The target is a hydrogenase maturation protease from Chloroflexota.

Target sequence: MPTISPPILLIGIGNEYCSDDGAGLAVCRALKTKGFPGALVIECECDGTVLMEIWKNAKRVILIDAVSSGARPGAIYRFDVHKEHIPLSFSFQSTHAFGVAEAIGLARVLEQLPPYLIIYAIEGKNFSSGKGLSLEVEKAVQQIVELVMSEVQGAQIPAGATWPQ

Starting minibinder: MKLSEKEIRKDAKIIKKLLKLIKKLDSEGKYSPDGDFKNISKKEFKIFAKQFKKGKKVYKKYEKKGLTDKLLKKMVQ

Modelled complex:
């Protein structure tokens, strides 16, 4: 049996009834359709308390969420949470009192972040009531699917036969 | 493993105060989780350090009991 990386917990965050806020869920659904080994894929309608509970014992986590930052629709951001500061004002969608940015900020201070935590953020175009993604966000979803598959399989980081646990 | 609702409410307030302080310092450009604070006064830093210690102690208490979900749920209420 070859030594493999620990399973990745992949969490798609959003609300499919708010147009582009369904982007993270769409990535998850595309990955499930492809039969994506090596990851546990979870769809989450985003509540930071639930997020912290889901990840509390996970070693490797990838989050996928829509953002509204004023950038071009379909723009993709990748943040390594342990190498970069994400301002709490960064506008992850669907945050009311306690969302993704707040959960990360609190978890960082409480030393409760997974040791490997990546966020893929997709700039949305339309967040109004309704189902379906804008064309720009649909394209970004497909790009994220490829990036996530590469990251899990180690194509972006040269894969050794072994990874430390 | 039981904690009273009064105790959970009190402990949740401690975590809520820590979160509010983190958000405030971040909005003012003063907060750096990697320890590189900018434009933070000595008084502000003492307040942060105190709340940080209290919050960590409370969270570890609930972690040991397997009850962090109850703590966080009460915090956001």

Every structure and binding outcome here comes from prediction, and none has been measured.

What does Leu19→Phe do in the binder's first helix? It is predicted to destabilize the complex severely, and the starting design remains the running best. Leu19 rests against the target's Phe98, whereas the mutant cannot be placed on the target with confidence. Two aromatic rings can pair well, but this spot may lack room for one wider and stiffer than leucine's side chain.

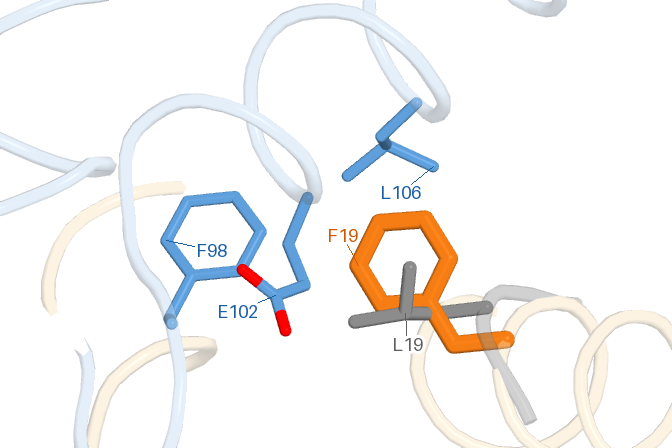
Leu19→Phe laid onto the earlier pose, with the old side chain gray, the new one orange, and target Phe98, Glu102 and Leu106 blue. Each close-up shows one of several predicted models, with close polar atoms joined by dashes; the description keeps to bonds found in a majority of the models.

How does Lys23→Arg fare, one turn along the same helix? The swap is expected to hurt badly and is dropped. Lys23 lies against the target's Leu88 and forms a salt bridge with its Glu102; with arginine, no reliable binding arrangement emerges. Since the positive charge is preserved, lysine's shape or reach probably matters too.

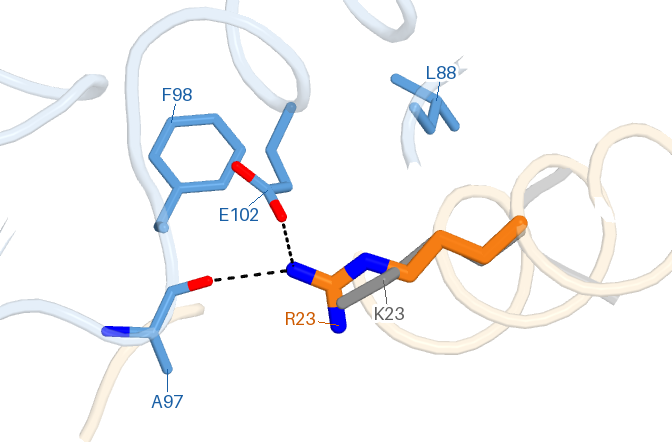
Lys23→Arg beside target Leu88, Phe98 and Glu102.

And Ile22→Phe, also in the first helix? This mutant is expected to reduce affinity and is set aside. Ile22 touches the target's Leu88 and Val109, and phenylalanine keeps both while adding Gly105. Meanwhile, the binder's Pro33 trades target Arg108 for Glu84. The ring may be nudging the neighboring binder loop, a reminder that an added contact need not improve the overall fit.

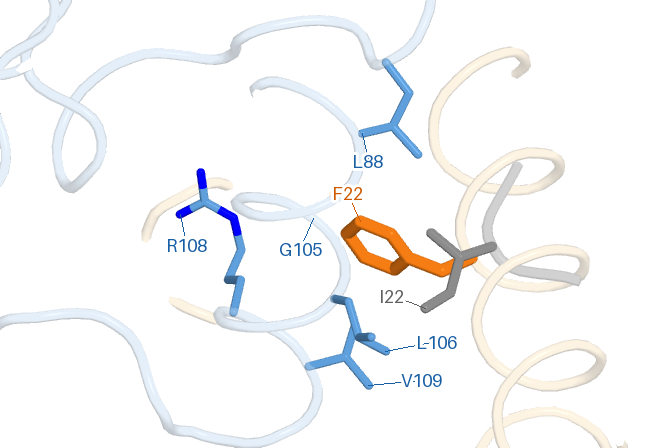
Ile22→Phe among target Leu88, Gly105, Arg108 and Val109.

What follows from Asp26→Glu, farther along that helix? It is predicted to be deleterious, so aspartate stays. Asp26 hydrogen-bonds to the target's His85 and to the backbone of its Leu88, and also nestles against that leucine. Glutamate merely grazes Leu88, while binder Lys23 loses Leu88 and binder Pro33 loses target Arg108. The extra methylene plausibly carries the carboxylate past its hydrogen-bond partners.

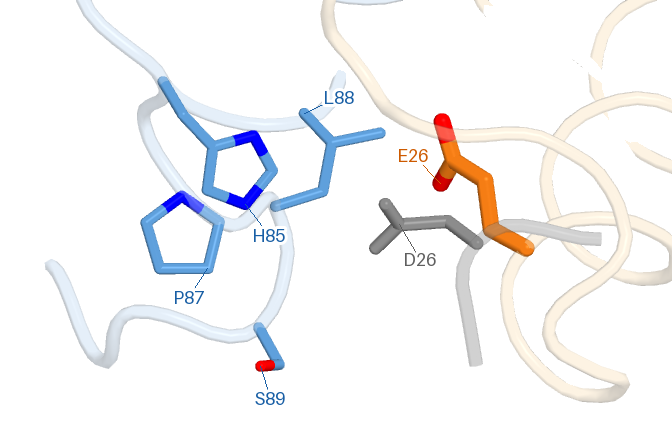
Asp26→Glu near target His85, Pro87 and Leu88.

In the second helix, what comes of Tyr59→Met? The swap is expected to reduce affinity sharply and is not kept. Tyr59 leans on the target's Leu110 and Gln112, and with methionine the binder's placement becomes uncertain. A slender, flexible chain may be a poor substitute for the broad face of a ring.

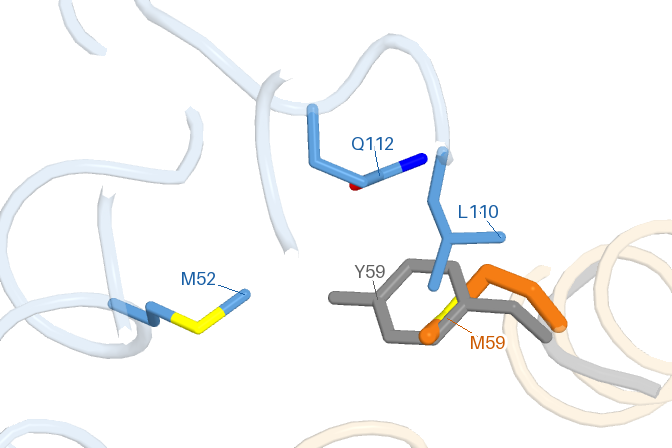
Tyr59→Met with target Met52, Leu110 and Gln112.

What about Pro33→Ser, in the loop after the binder's first helix? It is predicted to destabilize the complex, leaving the running best unchanged. Proline sits against the target's His85 and Arg108. Serine retains His85 but meets Arg108 through a backbone hydrogen bond instead. That bond apparently does not repay the loss of proline's nonpolar surface.

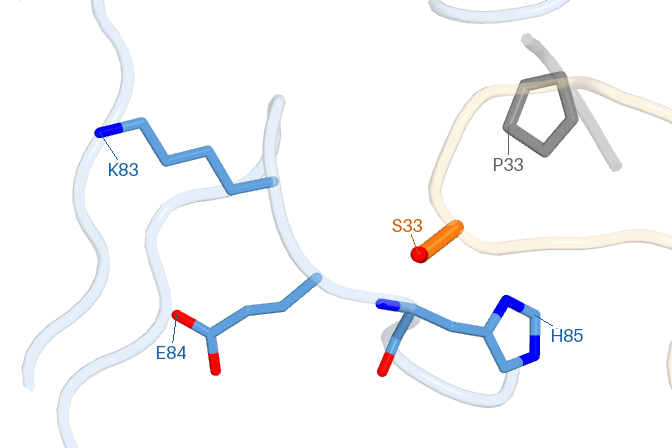
Pro33→Ser near target Lys83, Glu84 and His85, with the old binder laid onto the new pose.

Back in the first helix, how does Asp26→Met compare? It is expected to hurt and is discarded. Methionine gives up aspartate's hydrogen bonds and only skims the target's Leu88 and Ala101. Binder Ile22 gains target Leu106, but Lys23 and Pro33 again part from target Leu88 and Arg108, respectively. Taken with the glutamate mutant, this suggests a site suited to a short hydrogen-bond acceptor.

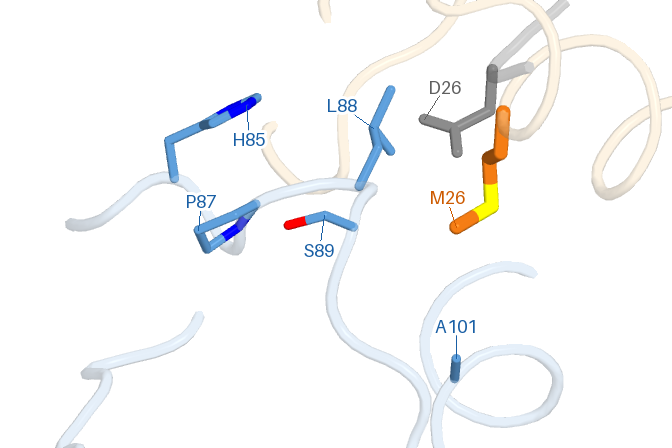
Asp26→Met alongside target His85, Leu88 and Ala101.

Where does Leu18→Phe, earlier in that helix, leave the design? It is predicted to be strongly deleterious, and leucine is retained. Leu18 makes a hydrophobic contact with the target's Val109, but the mutant yields no trustworthy model of the complex. Both side chains are nonpolar, so size or shape is the likelier difficulty.

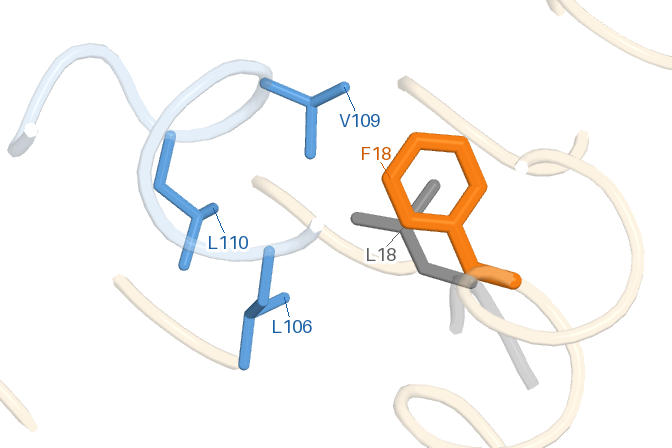
Leu18→Phe facing target Leu106, Val109 and Leu110.

What happens with Lys56→Leu in the binder's second helix? It is predicted to destabilize the complex greatly, so the starting design still stands. The lysine forms a salt bridge with the target's Glu111, which leucine cannot do, and the mutant has no dependable bound position. The likely cost is leaving that acidic loop residue without its partner.

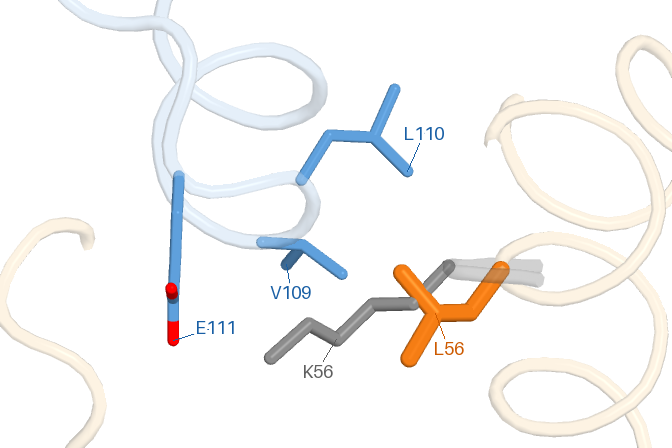
Binder Lys56→Leu next to target Val109, Leu110 and Glu111.

What does the binder's loop make of Pro33→Leu? This swap is expected to enhance affinity, and the mutant becomes the running best. Where proline meets the target's His85 and Arg108, leucine lies along His82, Lys83 and Glu84. Even polar residues offer carbon-rich surfaces, and leucine may reach them in a way that neither compact proline nor small, polar serine can.

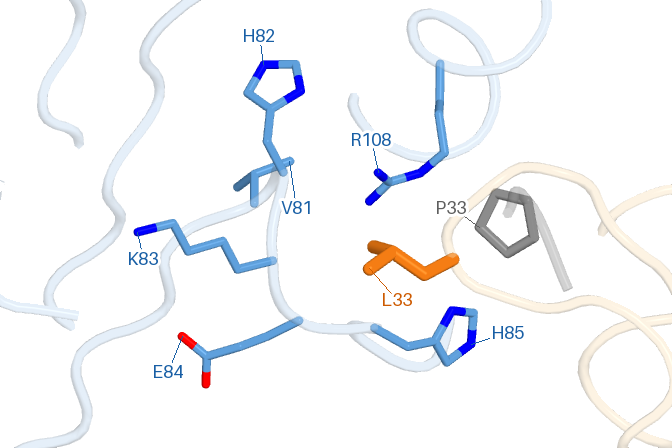
Pro33→Leu with the target loop from Val81 to His85 and target Arg108.

With Leu33 carried forward, what does Leu18→Lys do in the first helix? It is expected to hurt severely and is dropped. In place of leucine's contact with target Val109, there is no convincing fit to inspect. A charge probably sits poorly beside this hydrophobic patch, and together with the phenylalanine result, that points to a preference for a medium-sized aliphatic side chain.

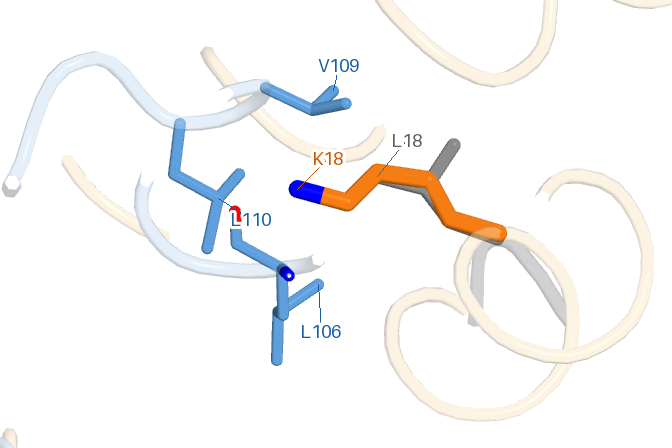
Leu18→Lys laid onto the earlier pose, near target Leu106, Val109 and Leu110.

How about Lys23→Gln in the same helix? The mutant is expected to reduce affinity greatly, so lysine stays. Neutral glutamine loses the salt bridge and only brushes the target's Leu88 and Glu102, while binder Leu33 loses target His82. Arginine keeps the charge and glutamine keeps a slim shape, yet the position seems to need lysine's combination of charge, shape and length.

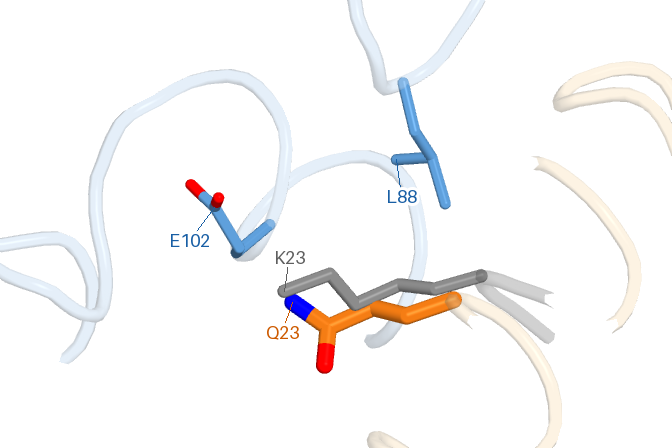
Lys23→Gln beside target Leu88 and Glu102.

How does Tyr59→Met behave now that the binder carries Leu33? It is again predicted to be highly deleterious and is left behind. Without the ring that covers target Leu110 and Gln112, the binder once more cannot be positioned reliably. The altered loop evidently does not make up for this change in the second helix.

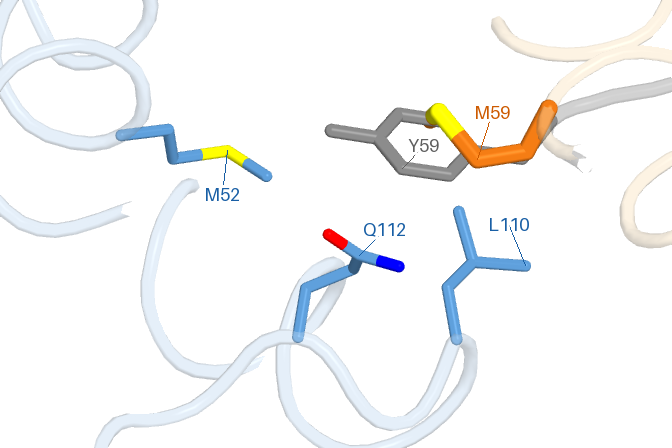
Tyr59→Met near target Met52, Leu110 and Gln112.

And Leu18→Phe on this same running best? It too is predicted to destabilize the complex severely, and Leu18 remains. Leucine touches target Val109, while the mutant's binding geometry is too uncertain to interpret. The same outcome with either proline or leucine at binder position 33 suggests that the trouble is local to the ring.

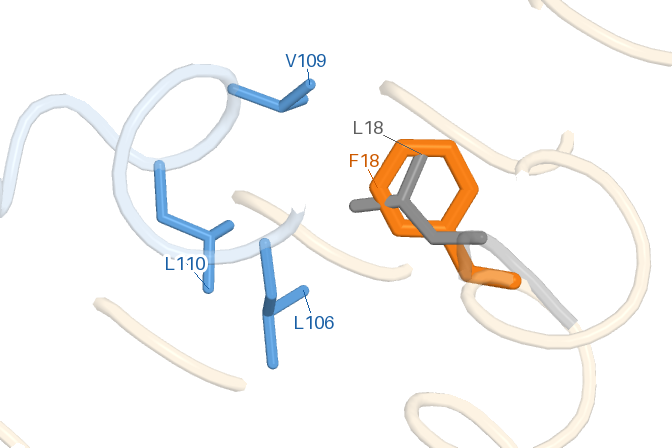
Leu18→Phe with target Leu106, Val109 and Leu110.

In the third helix, what is the effect of Thr68→Ser? It is predicted to be beneficial and joins Leu33 in the running best. Threonine hydrogen-bonds to the target's Glu53 and Lys56, and serine keeps only the bond to that lysine. Binder Asp69 loses its packing and backbone hydrogen bond with Glu53, and Leu33 loses target His82, but binder Leu18 and Ile22 both gain target Leu106. Removing a methyl group may let the binder settle closer to the hydrophobic patch, outweighing the contacts it gives up.

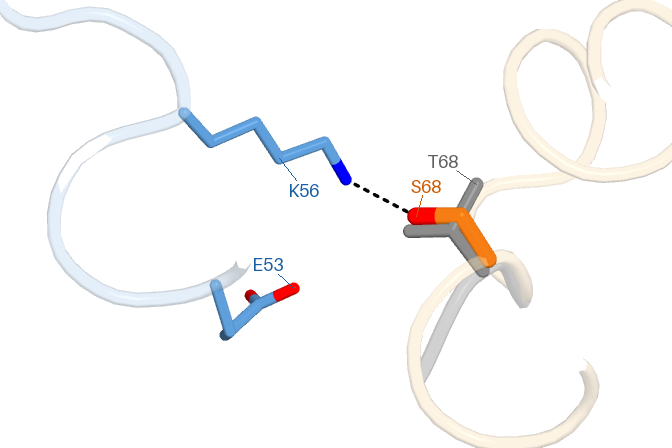
Thr68→Ser beside the target's Glu53 and Lys56.

What does Gly55→Ala bring to the second helix? It is expected to hurt a great deal and is not adopted. Glycine and alanine alike make only glancing contact with target Leu110, but the binder shifts on the target and its Ile22 loses target Leu106. The local contacts do not explain so large an effect; perhaps the added methyl disturbs how the helices sit.

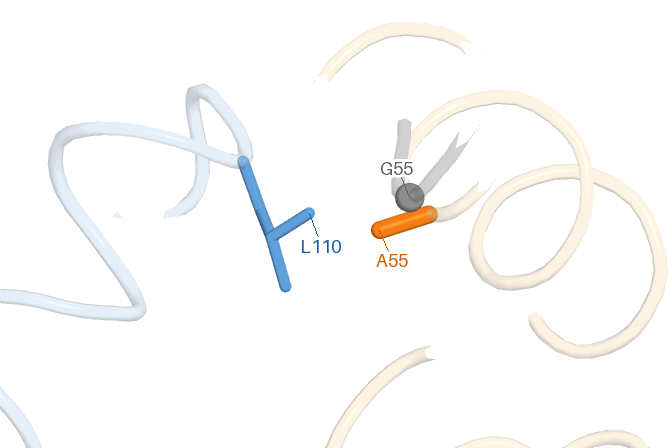
Gly55→Ala next to target Leu110.

The best design overall carries Pro33→Leu and Thr68→Ser, which together are predicted to stabilize the complex greatly relative to the start.

Final minibinder: MKLSEKEIRKDAKIIKKLLKLIKKLDSEGKYSLDGDFKNISKKEFKIFAKQFKKGKKVYKKYEKKGLSDKLLKKMVQ

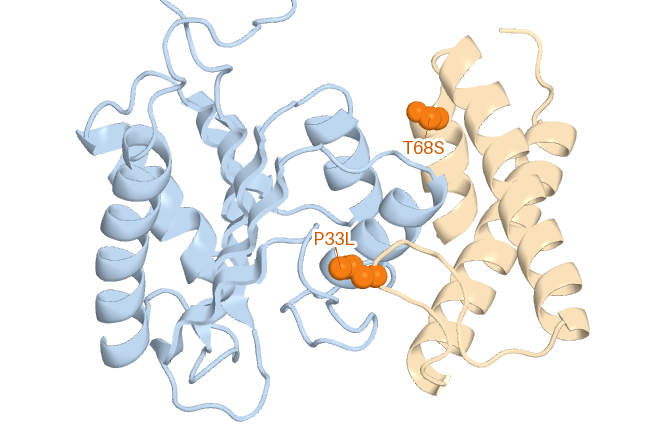
The whole final complex, with the target pale blue, the binder pale orange, and the side chains from Pro33→Leu and Thr68→Ser as orange spheres.

What, then, does this target want from a binder? The predictions favor a closely fitted hydrophobic face. In the binder's first helix, aliphatic Ile15, Leu18, Leu19 and Ile22 cover the surface formed by target Leu88, Phe98, Leu106 and Val109. In the second, Phe52 meets target Val109, and the ring of Tyr59 meets target Leu110 and Gln112. In the third, Leu72, Met75 and Val76 spread over target Thr49, Met52, Phe98 and Leu106, although these positions, like 15 and 52, are untested.

Around that face, the predictions favor particular polar partners: lysine at 23 for target Glu102, lysine at 56 for target Glu111, and a short aspartate at 26 for target His85 and the Leu88 backbone. They also prefer leucine at 33 against target Lys83 and Glu84, a small serine at 68 for the target's Lys56, and glycine at 55. They argue against phenylalanine at 18, 19 or 22, lysine at 18, serine at 33, longer side chains at 26, methionine at 59, and giving up either salt bridge. Even swaps as mild as Lys23→Arg and Gly55→Ala are predicted to cost a great deal.